Substitutions in a nanobody against a DUF4176 protein

The target is a DUF4176 domain-containing protein from Bacilli. The site combines strands bearing aromatic and aliphatic side chains with neighboring loops rich in glutamate.

Target sequence: MLPIGSVVYLKEGNQKLMILNRAPLLTVNGMQKYVDYSACEFPKGLVPEEVYYFNEEDIDKVIYMGLQDEDEKRFEELYNVWRKENETRIPQAKIVKNSSGNIELQ

Starting nanobody (VHH): EVQLVESGGGLVQPGGSLRLSCTASGMIINVIAMGWYRQAPGNQRELAATIRSSGSTYYADSVKGRFTISRDKNTVYLQMNSLKPEDTAVYYCHLDRRDVLGRRQNYWGQGTQVTVSS

A model of the two together, with the target as the first chain:
Amino acid sequence: MLPIGSVVYLKEGNQKLMILNRAPLLTVNGMQKYVDYSACEFPKGLVPEEVYYFNEEDIDKVIYMGLQDEDEKRFEELYNVWRKENETRIPQAKIVKNSSGNIELQ
Amino acid sequence: EVQLVESGGGLVQPGGSLRLSCTASGMIINVIAMGWYRQAPGNQRELAATIRSSGSTYYADSVKGRFTISRDKNTVYLQMNSLKPEDTAVYYCHLDRRDVLGRRQNYWGQGTQVTVSS
Repeated sequence: MLPIGSVVYLKEGNQKLMILNRAPLLTVNGMQKYVDYSACEFPKGLVPEEVYYFNEEDIDKVIYMGLQDEDEKRFEELYNVWRKENETRIPQAKIVKNSSGNIELQ
Repeated sequence: EVQLVESGGGLVQPGGSLRLSCTASGMIINVIAMGWYRQAPGNQRELAATIRSSGSTYYADSVKGRFTISRDKNTVYLQMNSLKPEDTAVYYCHLDRRDVLGRRQNYWGQGTQVTVSS
């Protein structure tokens, strides 16, 4: 799991992205789901209409690893426990390409 | 997938009122704007009203002062007062947003008929 402040490229993009949140919750078709990360454009910063949502498997390259201290380590441990306990109730959303070629979360 | 479902259209006498609503379903994120366009027979589709994610609104001159757009989460409303025969059209809900990879996308509803007639 990447720390907040990590900078990445996605497999399907050439924009640097900076990790803002881990395990954000999203509503997909009336159902609550999560993804691993939300991010903003680097170095632009957060713009409300320009938030990216993706999972670890969607990352192509890690440019910069954010701060990794004891608080980050503790967060990662709690996240892994939360994920295991909630995997059936709150499934992970996946980036998919629909029949029209559009990108969506499912 | 993203879908827009309109309701609230119908037949009304001149001077009457209607309230349109449109609910966006699916994964609704990164909304730039939601709005209403309208198309009368033989005409091009035209913007009637729009509301940005900031809350800023815009109205076509032909409807300003009579129509009010508002938004609550993924539902947009158009309150249409003092309706005139020239307001007769199919009204289309519109969504302008970015997907999870930053690509700008526009979505349209199927349309709801508004008829203003004696």

All structures and binding outcomes here come from prediction, not measurement. Residues are numbered sequentially along each chain, not by an antibody scheme.

In the starting model, the binder's CDR1 and CDR2 meet the target loop from E49 to V51, while CDR3 lies against target Y53, I95, I103 and L105. Each mutant is made from the parent sequence, meaning the best design so far, and replaces it only by ranking better.

1. N30D+L101G ranks far worse than the starting sequence. In CDR1, binder N30 rests against target E49, E50 and V51 and hydrogen-bonds to the V51 backbone; in CDR3, L101 contacts target E12 and I103. The mutant cannot be placed reliably. Aspartate may be repelled by the acidic loop, and glycine removes a nonpolar side chain altogether, so either could be responsible.

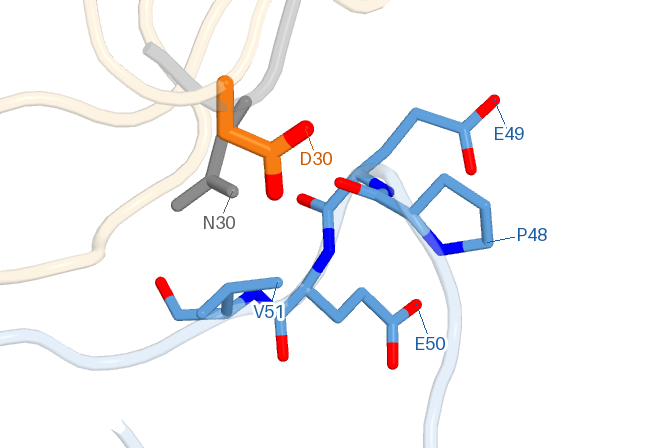
N30D overlaid on the parent's pose near target E49, E50 and V51, with the old side chain gray, the new one orange and target residues blue. Throughout, dashed lines are the polar contacts of just the one model drawn; a bond that most other predictions lack is treated as absent in the text.

2. With D99E+L101A, both in CDR3, predicted binding is greatly reduced. Binder D99 only grazes target V51 and I103 in the parent, and the mutant has no dependable pose. Alanine probably cannot match leucine's reach toward target I103, although the longer acid at 99 may also matter.

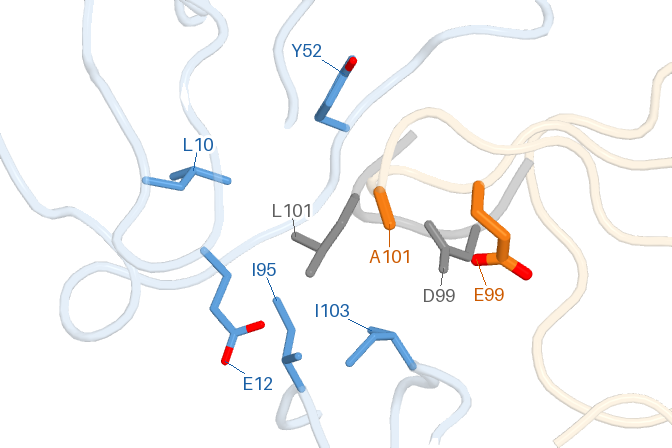
D99E+L101A overlaid on the parent's pose, with target E12, I95 and I103.

3. I29N+V100I is strongly disfavored by the calculation. Binder I29 in CDR1 leans on target Y53. Binder V100 in CDR3 makes a backbone-to-backbone hydrogen bond with that tyrosine and sits among target Y53, I95 and L105. No trustworthy complex emerges; asparagine may cover the ring poorly, or isoleucine's extra carbon may crowd the backbone pairing.

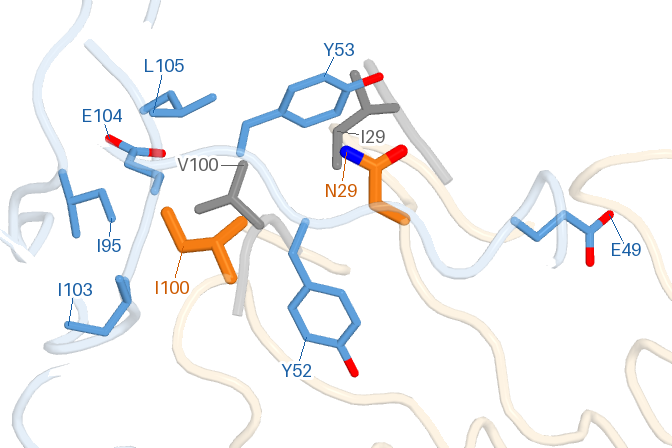
I29N+V100I beside target Y53, I95 and L105.

4. I32N+S53N is a much poorer predicted binder. Binder I32 in CDR1 and S53 in CDR2 both touch target E49, the serine through a hydrogen bond. The mutant's placement is uncertain. Asparagine can also donate hydrogen bonds, so the result suggests that shape and reach matter around this glutamate as well as polarity.

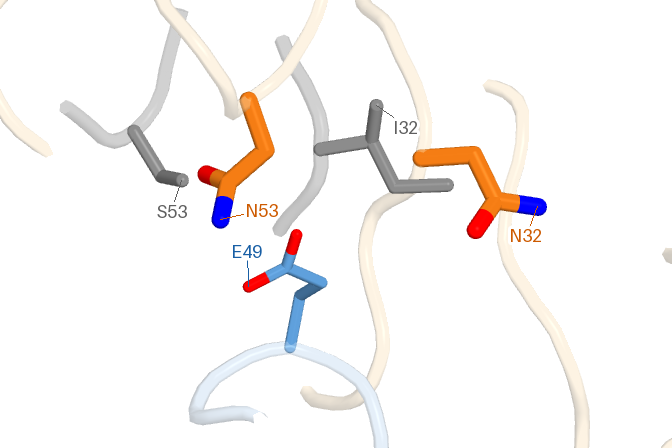
I32N+S53N around target E49.

5. G26I+N30I is predicted to destabilize the complex severely. Binder G26 in CDR1 lies at the fringe of target T27 and N29, where added bulk might not fit. Isoleucine at binder position 30 cannot make asparagine's side-chain hydrogen bond to the target V51 backbone. Without a credible pose, both explanations remain inferences.

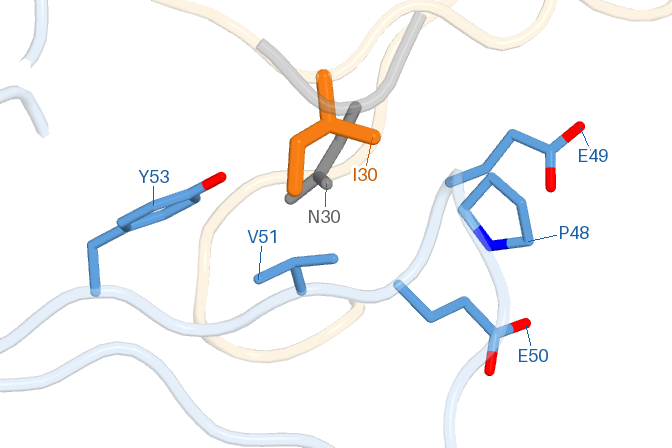
N30I superimposed on the parent's pose, near target E49, E50 and V51.

6. I32N+V100L ranks far below the parent sequence. The model finds no convincing arrangement. Asparagine changes the binder surface that meets target E49, while leucine may be too long for the space valine occupies between target Y53, I95 and L105. I32N also appears in mutant 4, so leucine's own effect is unclear.

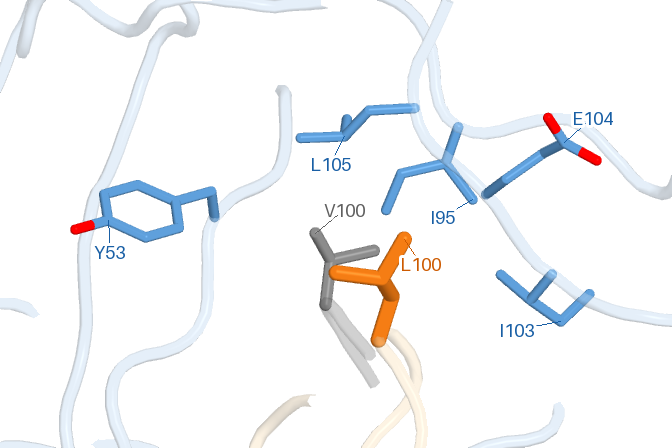
V100L among target Y53, I95 and L105.

7. For V31R+L101Y, predicted binding is sharply reduced. Binder V31 in CDR1 only brushes target E49. Arginine might seem a natural partner for that acid, but no reliable pose supports such a pairing. Its length could disturb CDR1, or tyrosine's rigid ring could fit worse than leucine against target E12 and I103.

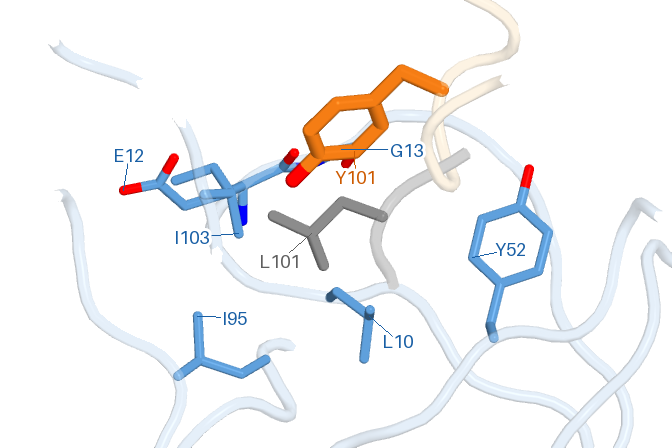
L101Y laid onto the parent's pose, with target E12, Y52, I95 and I103.

8. The calculation strongly disfavors M27K+I32L. Binder M27 in CDR1 lies against target L105, a nonpolar contact that probably suits lysine's charged tip poorly. Leucine at binder position 32 stays hydrophobic but shifts the branch point next to target E49. The mutant's pose is too uncertain to show which matters.

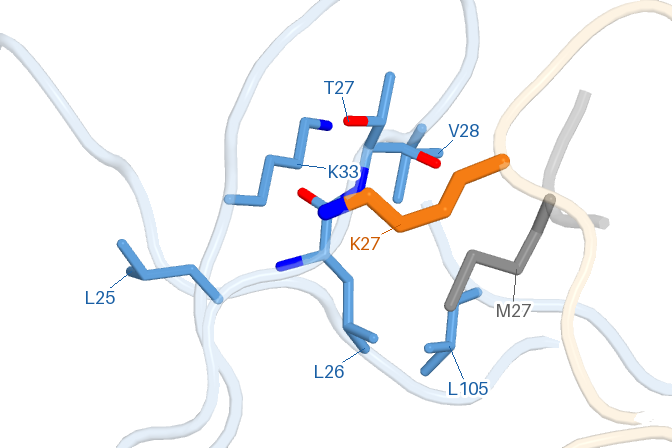
M27K overlaid on the parent's pose near target L26, V28 and L105.

9. D99N+Q105L ranks better and becomes the parent sequence. Both substitutions are in CDR3. Binder N99 grazes target V51 and I103 just as aspartate does, and binder L105 gives up glutamine's hydrogen bond to target N102 for a marginal contact. Nearby, binder R98 now packs against its salt-bridge partner, target E50. The substituted residues' own contacts do not explain the gain, though removing a negative charge near an acidic site plausibly helps.

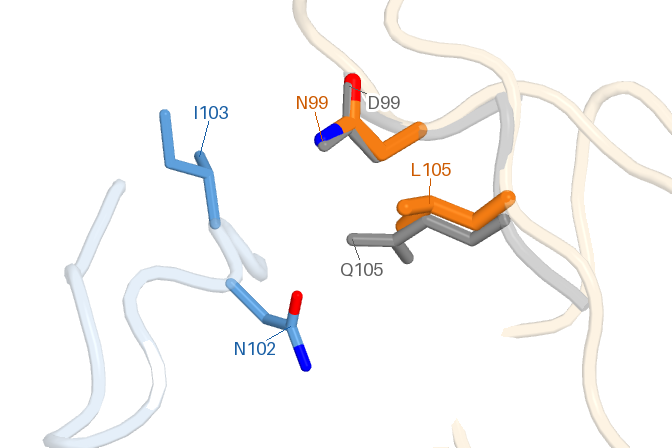
D99N+Q105L next to target N102 and I103.

10. L101K+G102T is a far poorer predicted binder than the new parent. There, binder L101 contacts target E12, I95 and I103, and G102 in CDR3 skims target Y52. The mutant is not placed with confidence. Lysine could in principle pair with target E12 but probably suits the isoleucines less well, and threonine may restrict a loop shape that glycine allows.

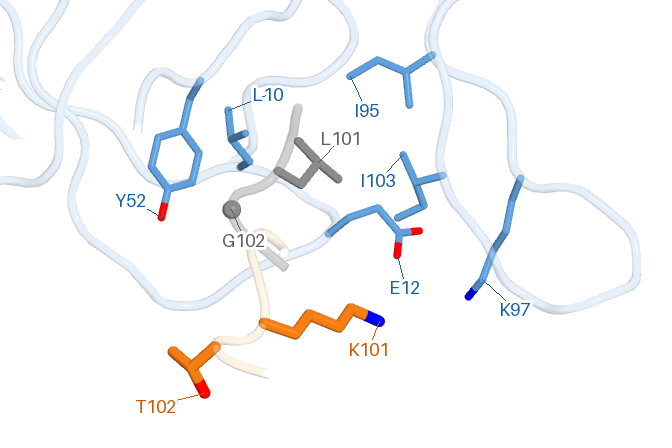
L101K+G102T superimposed on the parent's pose, with target E12, Y52, I95 and I103.

11. I29L+R98K ranks far worse. Both substitutions are conservative, yet no reliable complex results. Binder R98 forms a salt bridge with target E50 and lies against it, which lysine may not reproduce without the broad guanidinium group. Leucine at binder position 29 also presents a different shape to target Y53.

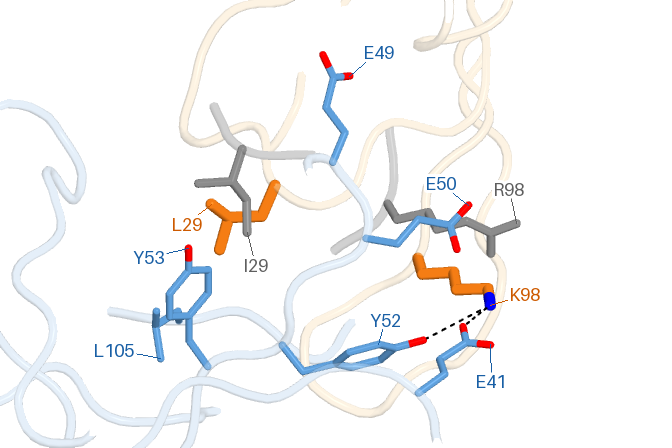
I29L+R98K near target E50 and Y53.

12. Predicted binding is heavily reduced by I32R+R98H. The pair moves a positive charge from the binder position facing target E50 to one facing target E49, and the pose becomes uncertain. Histidine, shorter and mostly neutral, is unlikely to keep the salt bridge, while arginine may be too large to replace isoleucine.

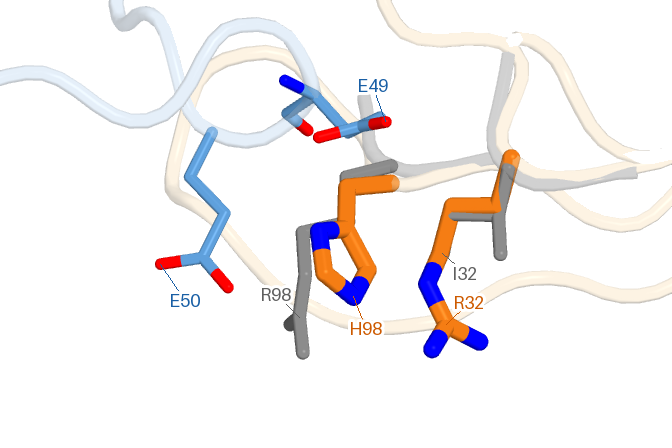
I32R+R98H laid onto the parent's pose beside target E49 and E50.

13. N99A+G102P is predicted to destabilize the complex greatly. In the parent these binder residues make only glancing contact, N99 with target V51 and I103 and G102 with target Y52, so lost contacts explain little. The mutant lacks a dependable pose, perhaps because proline forces CDR3 into a different backbone conformation.

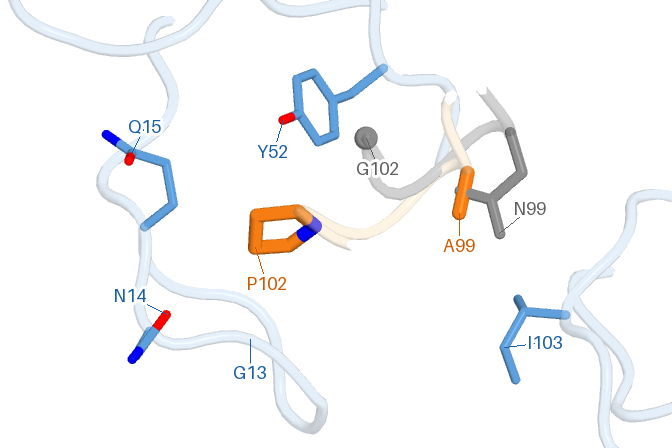
N99A+G102P with target Y52 and I103.

14. M27N+N30Y is heavily disfavored by the calculation. In this parent, binder M27 nestles against target L26 and L105, and binder N30 touches target E49 while hydrogen-bonding to the V51 backbone. No credible placement is found. A short polar residue likely covers the leucines poorly, and tyrosine is probably too large to preserve the hydrogen bond.

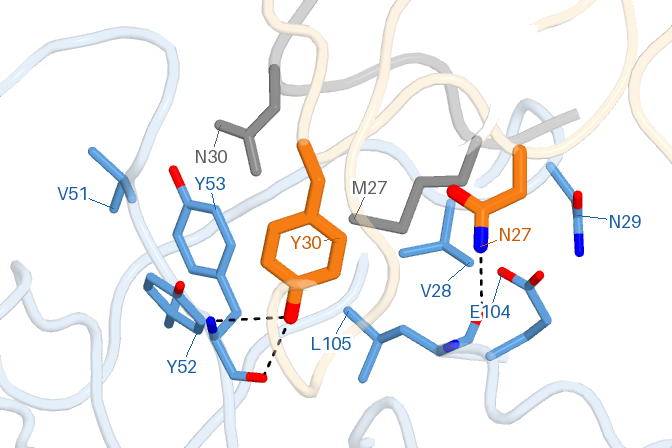
M27N+N30Y near target V28, V51, Y53 and L105.

15. V100A+Y107H ranks far better, and both CDR3 substitutions are carried forward. Binder A100 keeps the backbone pairing with target Y53 and the packing against target Y53 and L105, but no longer reaches I95. Binder H107, like the tyrosine, scarcely meets target E104. This model also has binder N99 hydrogen-bonded to the target I103 backbone and binder R97 salt-bridged to target E104. The smaller alanine may let CDR3 settle closer to that strand, though a contribution from histidine cannot be excluded.

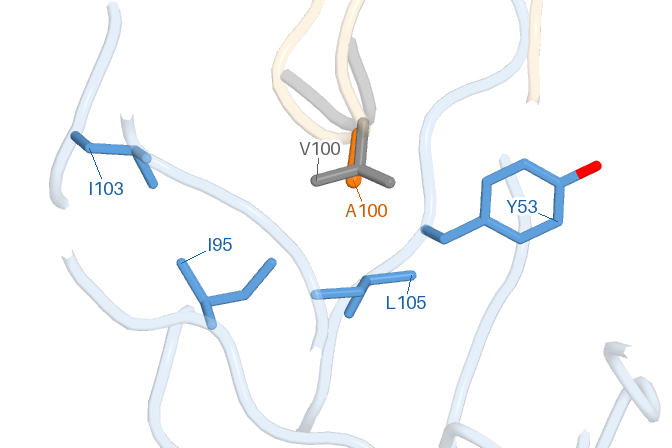
V100A among target Y53, I95, I103 and L105.

16. G26D+I32P is a much poorer predicted binder than this updated parent. The backbone of binder G26 hydrogen-bonds to target N29 in the parent, and binder I32 still rests on target E49. The mutant has no trustworthy pose. Losing glycine and introducing proline both limit backbone geometry, so CDR1 may be distorted; the added negative charge could also hurt.

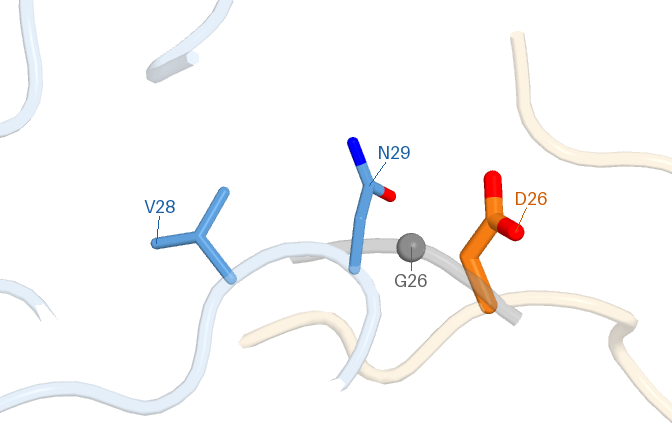
G26D beside target V28 and N29.

17. With A100W+G102V, predicted binding is greatly reduced. Tryptophan puts a large ring system where a methyl group meets target Y53 and L105, and would probably pry apart the backbone pairing. Valine adds a branched side chain near target Y52. The model cannot settle on a placement, so neither effect is seen directly.

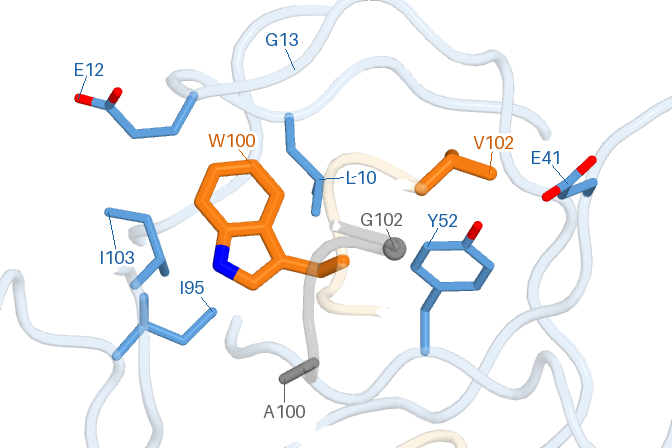
A100W+G102V with target E12, Y52, I95 and I103.

18. R97K+A100I ranks far worse than the parent sequence. Lysine keeps the charge of binder R97 in CDR3 but may not reach target E104 with the same geometry. Isoleucine again enlarges the binder residue beside target Y53 and L105. No reliable pose results, as with every mutant carrying something larger than valine at position 100.

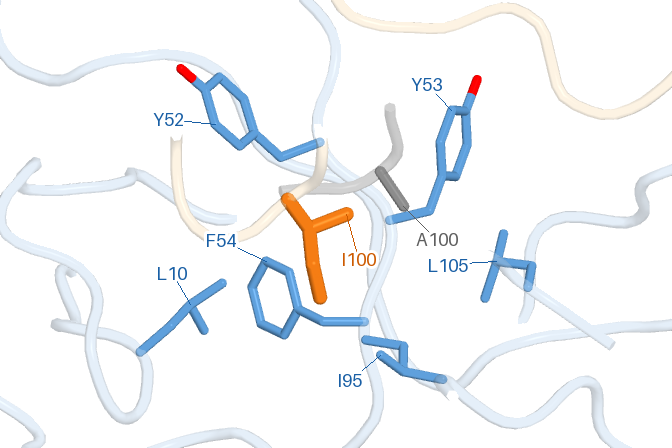
A100I near target Y53, I95 and L105.

19. N99D+A100V is strongly disfavored by the calculation. This return to the starting residues still gives a defined pose. Binder D99 loses asparagine's hydrogen bond to the target I103 backbone, whereas V100 keeps its pairing with target Y53 and regains contact with I95. Binder R103 also gains a salt bridge to target E12, so added contacts need not mean a better design. Because binder L105 and H107 remain, the loss shows that N99, A100 or both matter, without separating them.

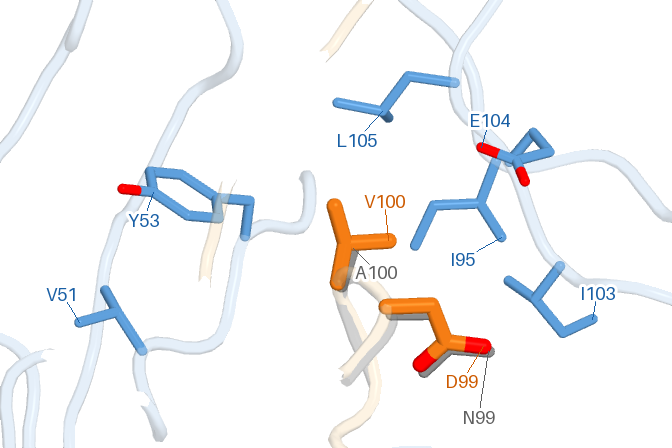
N99D+A100V with target V51, Y53, I95 and I103.

The best design overall is mutant 15, which carries D99N+V100A+Q105L+Y107H. It ranks far better than the starting nanobody, and its predicted interface is moderately confident.

Final sequence: EVQLVESGGGLVQPGGSLRLSCTASGMIINVIAMGWYRQAPGNQRELAATIRSSGSTYYADSVKGRFTISRDKNTVYLQMNSLKPEDTAVYYCHLDRRNALGRRLNHWGQGTQVTVSS

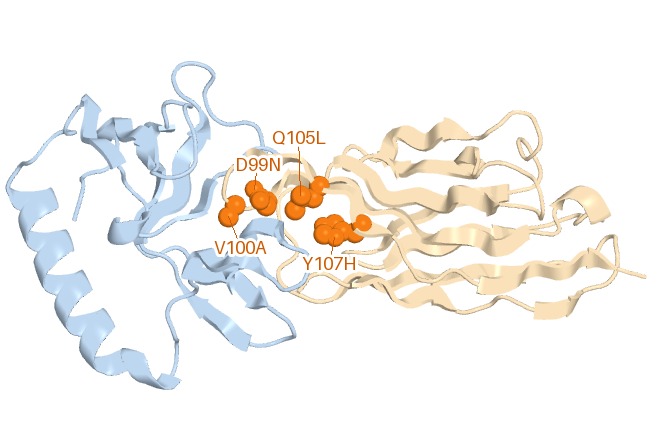
The whole final complex, with the target pale blue, the binder pale orange and side chains that differ from the start as orange spheres.

Against this target, the predictions favor a CDR3 that fits closely along the strands. That means a small residue at binder position 100, whose backbone pairs with target Y53, and a neutral amide at 99 that can hydrogen-bond to the target I103 backbone. They favor leucine at binder position 101, against target E12, I95 and I103, and arginines at binder positions 97 and 98, facing target E104 and E50. Binder L105 and H107 accompany the gains but have no clear interface role.

In the other loops, the predictions favor the starting residues. Binder M27 covers target L26, V28 and L105, binder I29 rests on target Y53, and binder N30 hydrogen-bonds to the target V51 backbone. Binder I32 and S53 offer target E49 a nonpolar surface and a small hydrogen-bond donor.

The calculation disfavors mutants that add bulk at binder position 100, replace the glycines at 26 or 102, put acids at 30 or 99, or make the nonpolar contacts polar. Even pairs of conservative substitutions can rank far worse. Since every mutant changes two residues, each single-position preference is an inference.